Editing a nanobody against Bacillus Immunity protein 30

The nanobody in this study covered a largely helical surface of Immunity protein 30 from Bacillus, where acidic side chains lay among the aromatic rings of tryptophan, tyrosine and phenylalanine. All structures and changes in binding described here were computed, and none was checked by experiment.

Target sequence: MLIDCVKEVISERVSIDPEDCFRIEHCWNKLTNLLSEDTQKTIEVLKELDEEQVLYVSEVFEDIAYNLQSQDYINELEKLEKKFPNLNLASFVETAKDFMN

Starting nanobody: QVQLVESGGGMVQPGGSLRLSCAASGFNSGTGAMSWVRRAPGKGPEWVSTIVGNAGSIYYADSVKGRFTISRDNAKNTLYLQMNSLKPEDTALYYCARVLLTDLRTVDPVYWGQGTQVTVSS

Predicted complex (target, then binder):
């Protein structure tokens, strides 16, 4: 299932040494590709993520926004901001909006 | 409204130095990725350097490694390129750019400014 693939990539991203730029880039590409194919499937996955998982996916919110060009996706990001206020997602959500055409 | 405004270009002799600045407005340049791209006379665009704010990663094209340093000042929302040991082949129009994390070395960025001219000549 898509959710299982996404959670596996997030788990990999969490474990990577911050200095290992190549592996981090690879995880960003994997997450973006997985979450840029179908808006509704992406929204379904985002609803199932826990706080730590959302924090790491937030790194690529803007890339996904650029690929999907979907207001429904942006609306889900705003819901995540409210759901997890301690993550301080406002700047990431605003950045994702900047990549909407 | 997203704007990127480059400055600091000019004429310099080989071996000289310049510091380019890029003032960003309408977005937070401290998140995501920012880059420098250059276009030499009669040539296509060439990626120069990228800095990623969230991870702190910095990348350089082989042709500029050891001579150029990318940096940023988040309080001023400003990106910099320190260029040392300049060569005639560095002559180009230099653009500041905002890029996707999935395309860090792109020559076709999402946003770029008007550019600032660097001329390295005897």
């Amino acid at each position: 299932m898509l959710i299982d693939c996404v959670k596996e990539v997030i788990s990999e991203r969490v474990s990577i040494d911050p200095e290992d730029c190549f592996r981090i880039e690879h995880c960003w590409n994997k997450l973006t590709n997985l979450l840029s194919e179908d808006t509704q499937k992406t929204i379904e996955v985002l609803k199932e993520l826990d706080e730590e998982q959302v924090l790491y996916v937030s790194e690529v919110f803007e890339d996904i926004a650029y690929n999907l060009q979907s207001q429904d996706y942006i609306n889900e990001l705003e819901k995540l901001e409210k759901k997890f206020p301690n993550l301080n997602l406002a700047s990431f959500v605003e950045t994702a909006k900047d990549f909407m055409n | 409204q997203v704007q990127l405004v480059e400055s600091g270009g000019g004429m310099v002799q080989p071996g000289g130095s310049l510091r380019l600045s890029c003032a960003a407005s309408g977005f937070n340049s401290g998140t995501g990725a920012m880059s420098w791209v250059r276009r030499a006379p009669g040539k296509g665009p060439e990626w120069v350097s990228t800095i990623v704010g969230n991870a702190g990663s910095i990348y350089y094209a082989d042709s500029v490694k050891g001579r150029f340093t990318i940096s940023r000042d988040n309080a001023k929302n400003t990106l910099y390129l320190q260029m040392n040991s300049l060569k005639p082949e560095d002559t180009a129009l230099y653009y500041c750019a905002r890029v996707l994390l999935t395309d860090l070395r792109t020559v076709d960025p999402v946003y770029w400014g008007q550019g600032t001219q660097v001329t390295v000549s005897s």

Residues are numbered sequentially along each chain, without an antibody numbering scheme. In the starting model, the binder's CDR1 loop reached target Thr95, and CDR2 lay against target Cys21 and Trp28. CDR3 covered the broadest area, including the target's acidic Glu25, Glu62 and Asp63 and its aromatic Trp28, Tyr66 and Phe99. Each round was made from, and compared with, the current lead, meaning the best design up to that point.

Round 1. The edit N28T replaced a CDR1 asparagine that had no stable contact with the target. Predicted affinity was higher than for the starting design, and this variant became the current lead. The new threonine rested against target Ser91. Its short, branched side chain may have suited that helix surface better than the more flexible asparagine.

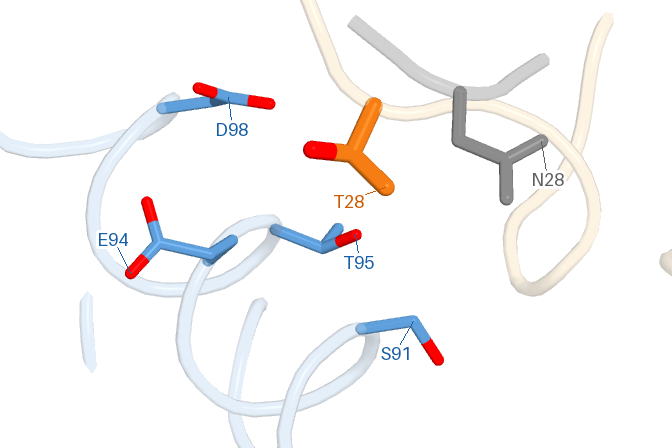
The N28T edit is shown near target Ser91, Glu94, Thr95 and Asp98, with the old side chain gray, the new one orange and target residues blue. Dashes in these pictures mark polar contacts in a single prediction; a bond that most other predictions lack is treated as absent in the text.

Round 2. V99T and Y111A were made together in CDR3. Binder Val99 had only grazed target Glu62, while binder Tyr111 had hydrogen-bonded to the backbone of target Asp98. The pair lowered predicted affinity and was dropped. The threonine brushed target Glu62 and Phe99, and the alanine made no lasting contact. Loss of the tyrosine's bond was a plausible cause, although the two edits were not separated.

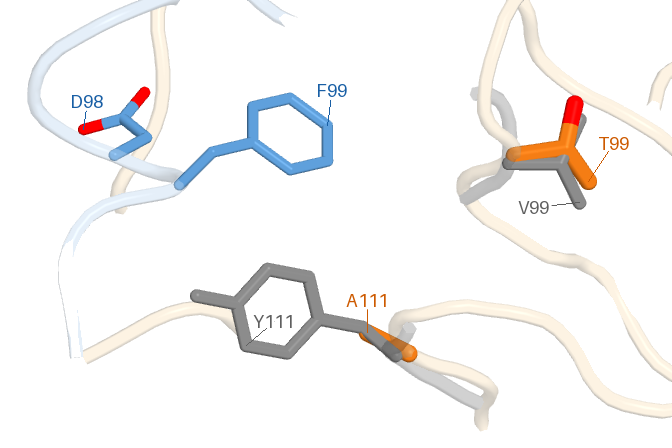
V99T and Y111A are shown with target Asp98 and Phe99.

Round 3. T31G in CDR1 was combined with L101P in CDR3. Binder Thr31 had touched target Ser91 and Phe92 and hydrogen-bonded to Thr95. Binder Leu101 had leaned on target Trp28 while its backbone bonded to target Asp63. Predicted affinity was far lower, and neither edit was kept. The binder could not be placed reliably, so no new contacts could be read. Glycine loosens a loop and proline removes a backbone hydrogen-bond donor, and either could have contributed.

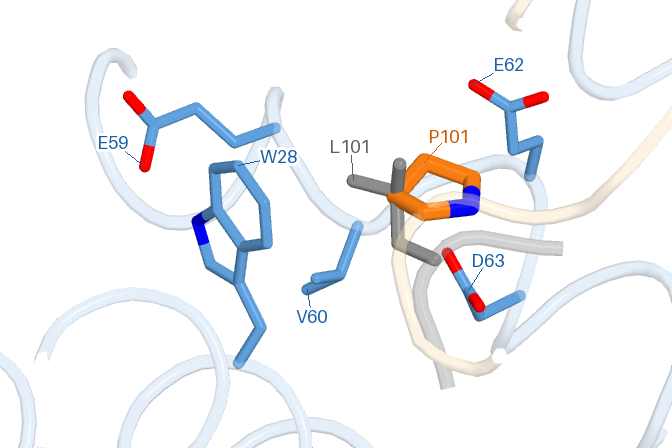
L101P is shown among target Trp28, Glu59, Val60, Glu62 and Asp63.

Round 4. T31W enlarged the same CDR1 threonine, and R98K replaced a CDR3 arginine that formed a salt bridge with target Glu62 and lay against Phe99. With lower predicted affinity, the variant was set aside. Lysine preserved both of the arginine's contacts, but tryptophan touched only target Phe92. A hydrogen bond from binder Tyr59 to the backbone of target Cys21 also disappeared. The tryptophan may have been too bulky, or lysine a poorer partner for the acid.

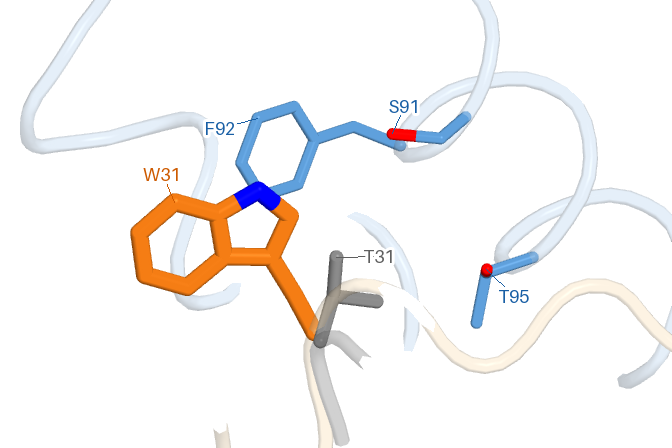
T31W is shown beside target Ser91, Phe92 and Thr95.

Round 5. R98I removed the charge facing target Glu62, and T102S trimmed a CDR3 threonine that touched target Asn29 and Thr32 and bonded to Asp63 through both backbone and side chain. Predicted affinity came out lower, leaving the lead unchanged. Isoleucine still met target Phe99 but could not form the salt bridge. Serine kept the bonds to target Asp63 and added a backbone bond to Asn29, but lost Thr32. Elsewhere, CDR1 gained contacts with target Asp98 and Phe99, and binder Tyr59 lost its hydrogen bond. The missing charge, the missing methyl group or both may have outweighed the gains.

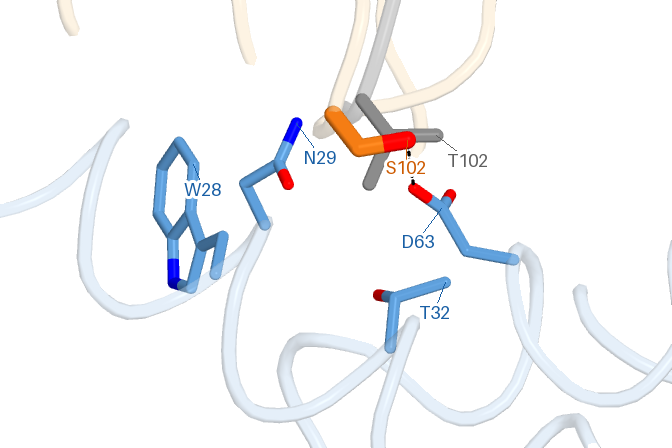
T102S is shown with target Trp28, Asn29, Thr32 and Asp63.

Round 6. Y59I exchanged a CDR2 tyrosine that touched target Cys21 and Phe22 and bonded to the Cys21 backbone. Predicted affinity was essentially unchanged, and the lead kept its tyrosine. Isoleucine made no persistent contact, which suggested that the tyrosine's interactions contributed little overall. A visible hydrogen bond need not be worth much, since its partners can also bond to water.

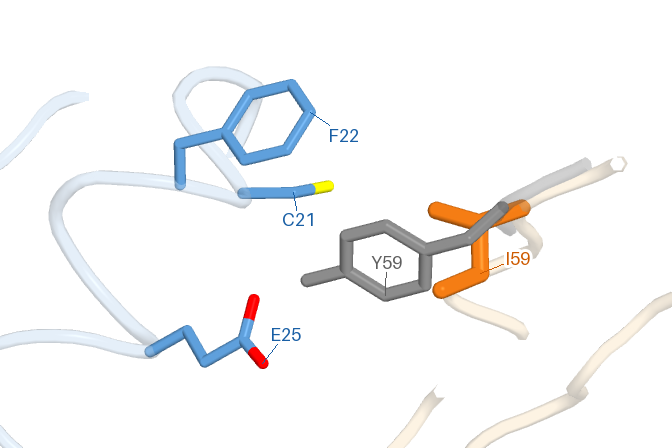
Y59I is shown near target Cys21, Phe22 and Glu25.

Round 7. R105I put a hydrophobic side chain in place of the CDR3 arginine that formed a salt bridge with target Glu25. This gave lower predicted affinity and was not retained. The isoleucine found no stable partner, and binder Thr28, Thr31 and Tyr59 each lost an interaction. The salt bridge may therefore have helped to seat the other loops as well.

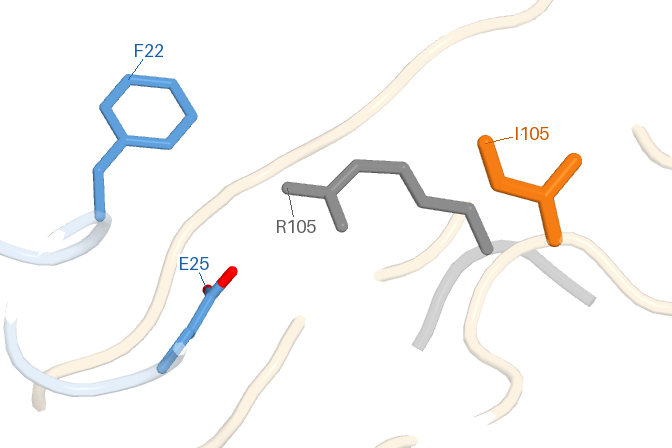
R105I is shown with target Phe22 and Glu25.

Round 8. R105H placed histidine at the same position, where arginine paired with target Glu25. Predicted affinity fell far below that of the current lead, so arginine stayed. Histidine scarcely reached the glutamate, and CDR2 lost contacts with target Trp28 and Cys21. Being shorter and mostly uncharged at neutral pH, it probably could not replace the salt bridge. The contacts did not clearly explain why it fared worse than isoleucine.

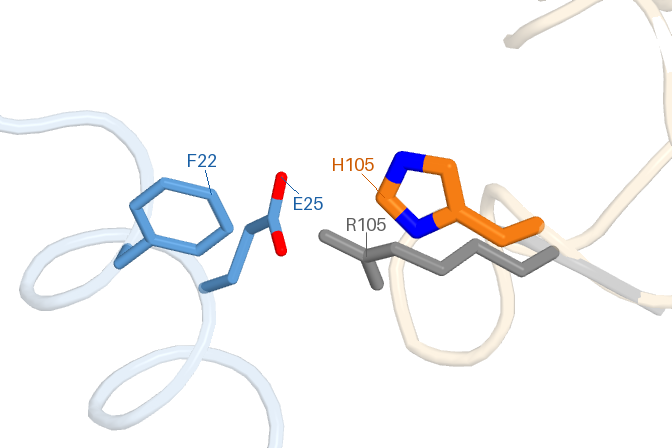
R105H is shown with target Phe22 and Glu25.

Round 9. T31I in CDR1 was paired with A55L in CDR2. Binder Thr31 had contacted target Ser91, Phe92 and Thr95, whereas binder Ala55 had no consistent contact in the current lead. Predicted affinity was higher, and both edits were carried forward. Isoleucine stayed against target Ser91 and Phe92 but gave up the hydrogen bond to Thr95. The new leucine reached target Ile24 and Trp28, and binder Leu100 gained contact with target Glu62. Burying more nonpolar surface was a likely benefit, though neither edit could be credited alone.

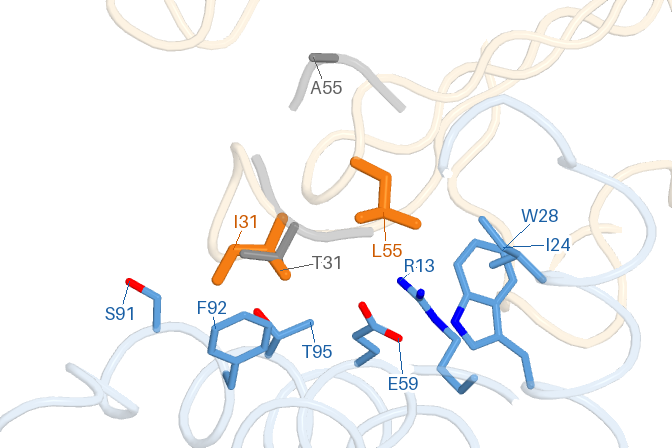
T31I and A55L are shown with target residues including Ile24, Trp28, Ser91, Phe92 and Thr95.

Round 10. V99I and T102K both altered CDR3. Binder Val99 had lightly touched target Glu62, and binder Thr102 had fitted against target Asn29, Thr32 and Asp63, hydrogen-bonding to the last. The variant had far lower predicted affinity and was discarded. Isoleucine only skimmed target Glu62 and Phe99, while lysine retained just the backbone bond to Asp63. Binder Leu101 gained contact with target Asp63, and binder Leu100 lost target Glu62. Despite the nearby acids, lysine formed no salt bridge. It may have been too long for the site, although a cost from V99I could not be excluded.

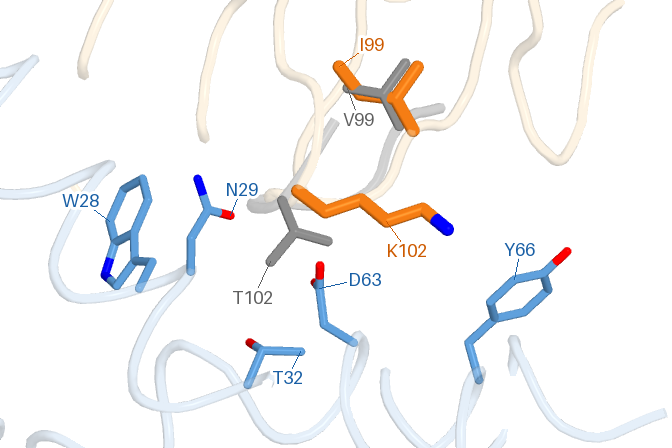
T102K and V99I are shown with target Trp28, Asn29, Thr32, Asp63 and Tyr66.

Round 11. Y59V and Y111K replaced two binder tyrosines. The first had touched target Cys21, and the second had bonded to the backbone of target Asp98 and rested on Phe99. Predicted affinity was lower, and both tyrosines remained in the lead. Neither replacement held a contact, and binder Phe27 and Leu100 parted from target Asp98 and Glu62, respectively. Since position 59 had tolerated isoleucine, Y111K was the likelier cause, though this round did not isolate it.

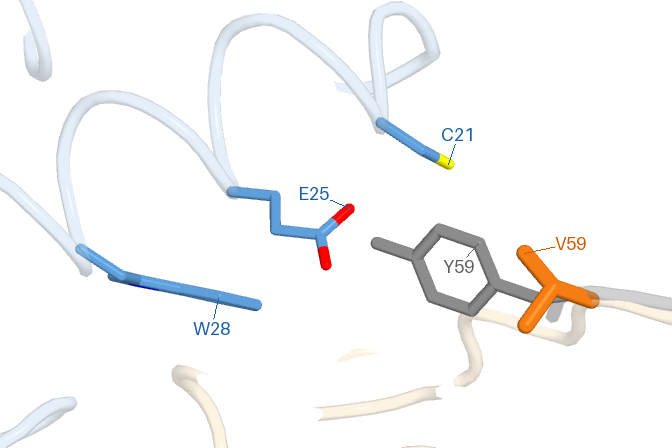
Y59V is shown near target Cys21, Glu25 and Trp28.

Round 12. Y111L changed only the CDR3 tyrosine that met target Asp98 and Phe99. The result was lower predicted affinity, and the edit was rejected. Leucine kept neither contact. Binder Thr28 also lost a backbone bond to target Asp98, and binder Leu100 lost target Glu62. Hydrophobicity alone appeared insufficient here, where tyrosine offered reach, a flat ring and a hydroxyl group.

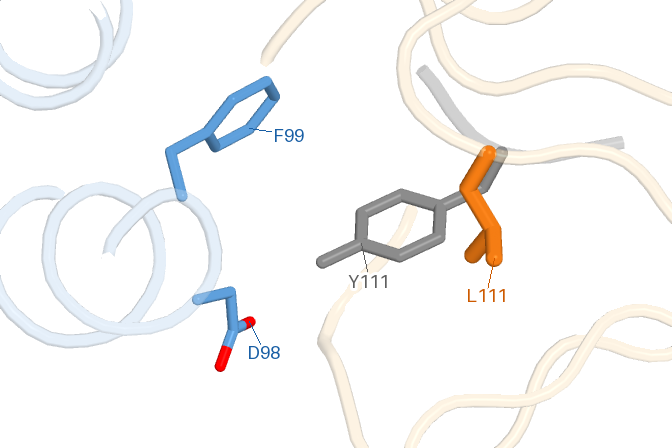
Y111L is shown beside target Asp98 and Phe99.

Round 13. T28S removed a methyl group from the CDR1 threonine that touched target Ser91 and bonded through its backbone to Asp98. Predicted affinity stayed about level, and threonine was retained. Serine made only glancing contact with target Thr95 and Asp98. The earlier gain at this position thus may not have depended on touching target Ser91, and could instead have reflected a preference for a small hydroxyl-bearing residue over asparagine.

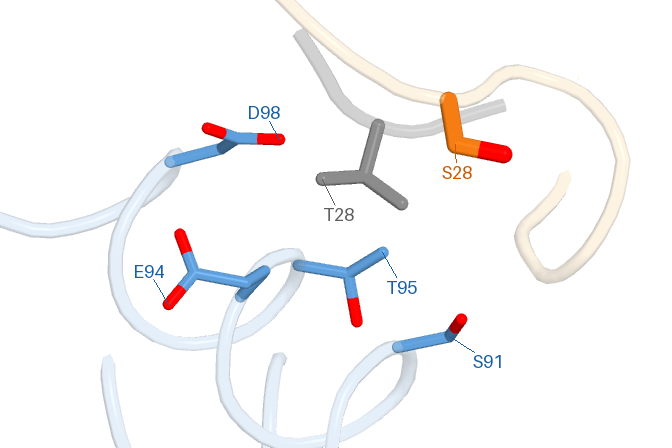
T28S is shown with target Ser91, Glu94, Thr95 and Asp98.

Round 14. S57F introduced an aromatic ring in CDR2, where serine had just brushed target Cys21. Predicted affinity moved higher, making this the current lead. Phenylalanine lay against target Cys21, Ile24 and Trp28, although binder Leu100 lost its contact with target Glu62. The ring probably helped by covering a nonpolar patch that serine was too small and polar to use.

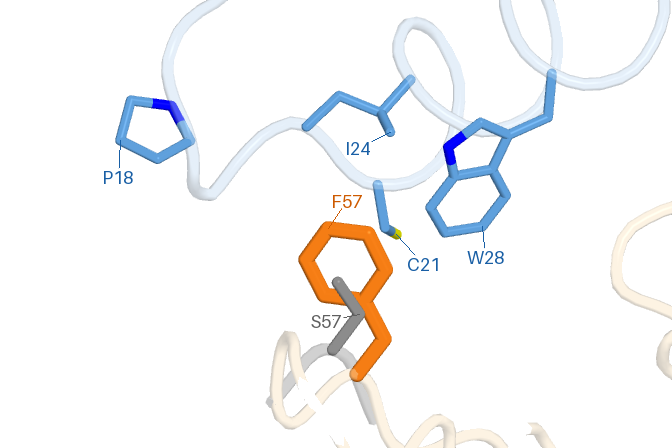
S57F is shown with target Pro18, Cys21, Ile24 and Trp28.

Round 15. L101P was made on its own, replacing the CDR3 leucine that touched target Trp28 and bonded through its backbone to Asp63. Predicted affinity was lower, so leucine was kept. Proline touched target Trp28, Glu62 and Asp63, and binder Tyr59 and Leu100 gained contacts with target Glu25 and Glu62, respectively. However, proline has no amide hydrogen, and the backbone bond was gone. That loss, or the constraint on the loop, probably outweighed the added contacts.

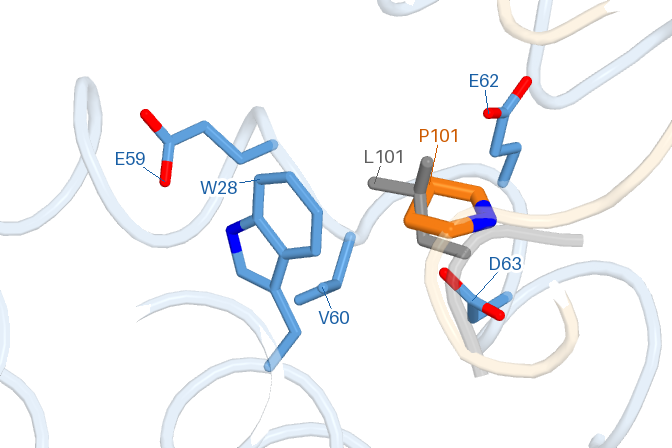
L101P is shown with target Trp28, Glu59, Val60, Glu62 and Asp63.

Round 16. L101H substituted histidine for that same leucine beside target Trp28 and Asp63. There was no clear change in predicted affinity, and the lead stood. Histidine preserved both original interactions and added hydrogen bonds to target Glu62, Asp63 and the backbone of Glu59. These may only have repaid the cost of stripping water from the polar groups. Together with the proline result, this suggested that the backbone bond mattered more than the choice between leucine and histidine.

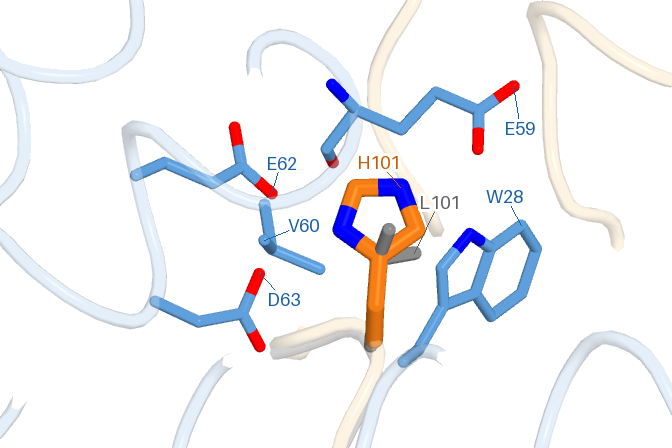
L101H is shown with target Trp28, Glu59, Val60, Glu62 and Asp63.

The best design overall came from round 14 and carried N28T, T31I, A55L and S57F. Its predicted affinity was far higher than that of the starting nanobody, and its interface was modelled with confidence.

Final nanobody: QVQLVESGGGMVQPGGSLRLSCAASGFTSGIGAMSWVRRAPGKGPEWVSTIVGNLGFIYYADSVKGRFTISRDNAKNTLYLQMNSLKPEDTALYYCARVLLTDLRTVDPVYWGQGTQVTVSS

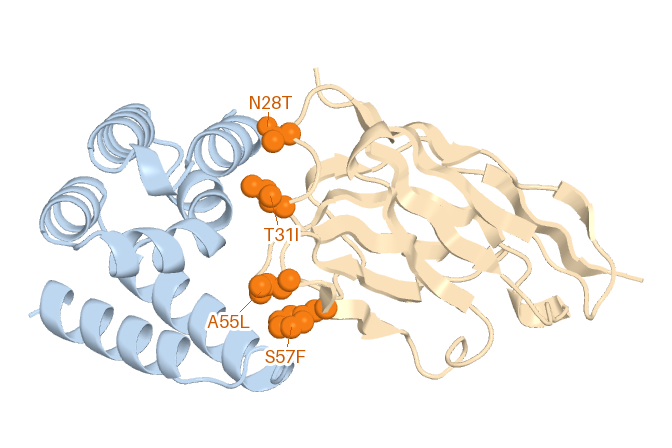
The whole final complex is shown with the target pale blue, the binder pale orange and the side chains that differ from the start as orange spheres.

Against this target, the predictions favored a binder anchored by the polar contacts of CDR3. Binder Arg105 paired with target Glu25, binder Tyr111 reached target Asp98 and Phe99, and the backbone at binder position 101 bonded to target Asp63. They also favored keeping binder Arg98 opposite target Glu62 and the compact binder Thr102 beside target Asp63, although that evidence came from paired edits. Binder Leu100 and Val110 covered target Tyr66 and Phe99 but were never varied.

Around that core, the predictions favored larger hydrophobic side chains over target Cys21, Ile24 and Trp28, most clearly binder Phe57. Binder Leu55 on that patch and binder Ile31 beside target Phe92 were favored as a pair. Threonine or serine suited binder position 28, and position 59 tolerated isoleucine. The changes to avoid, by these predictions, were removing the long, charged side chain at binder position 105, replacing the tyrosine at 111, putting proline at 101 and, less certainly, placing a long side chain at 102.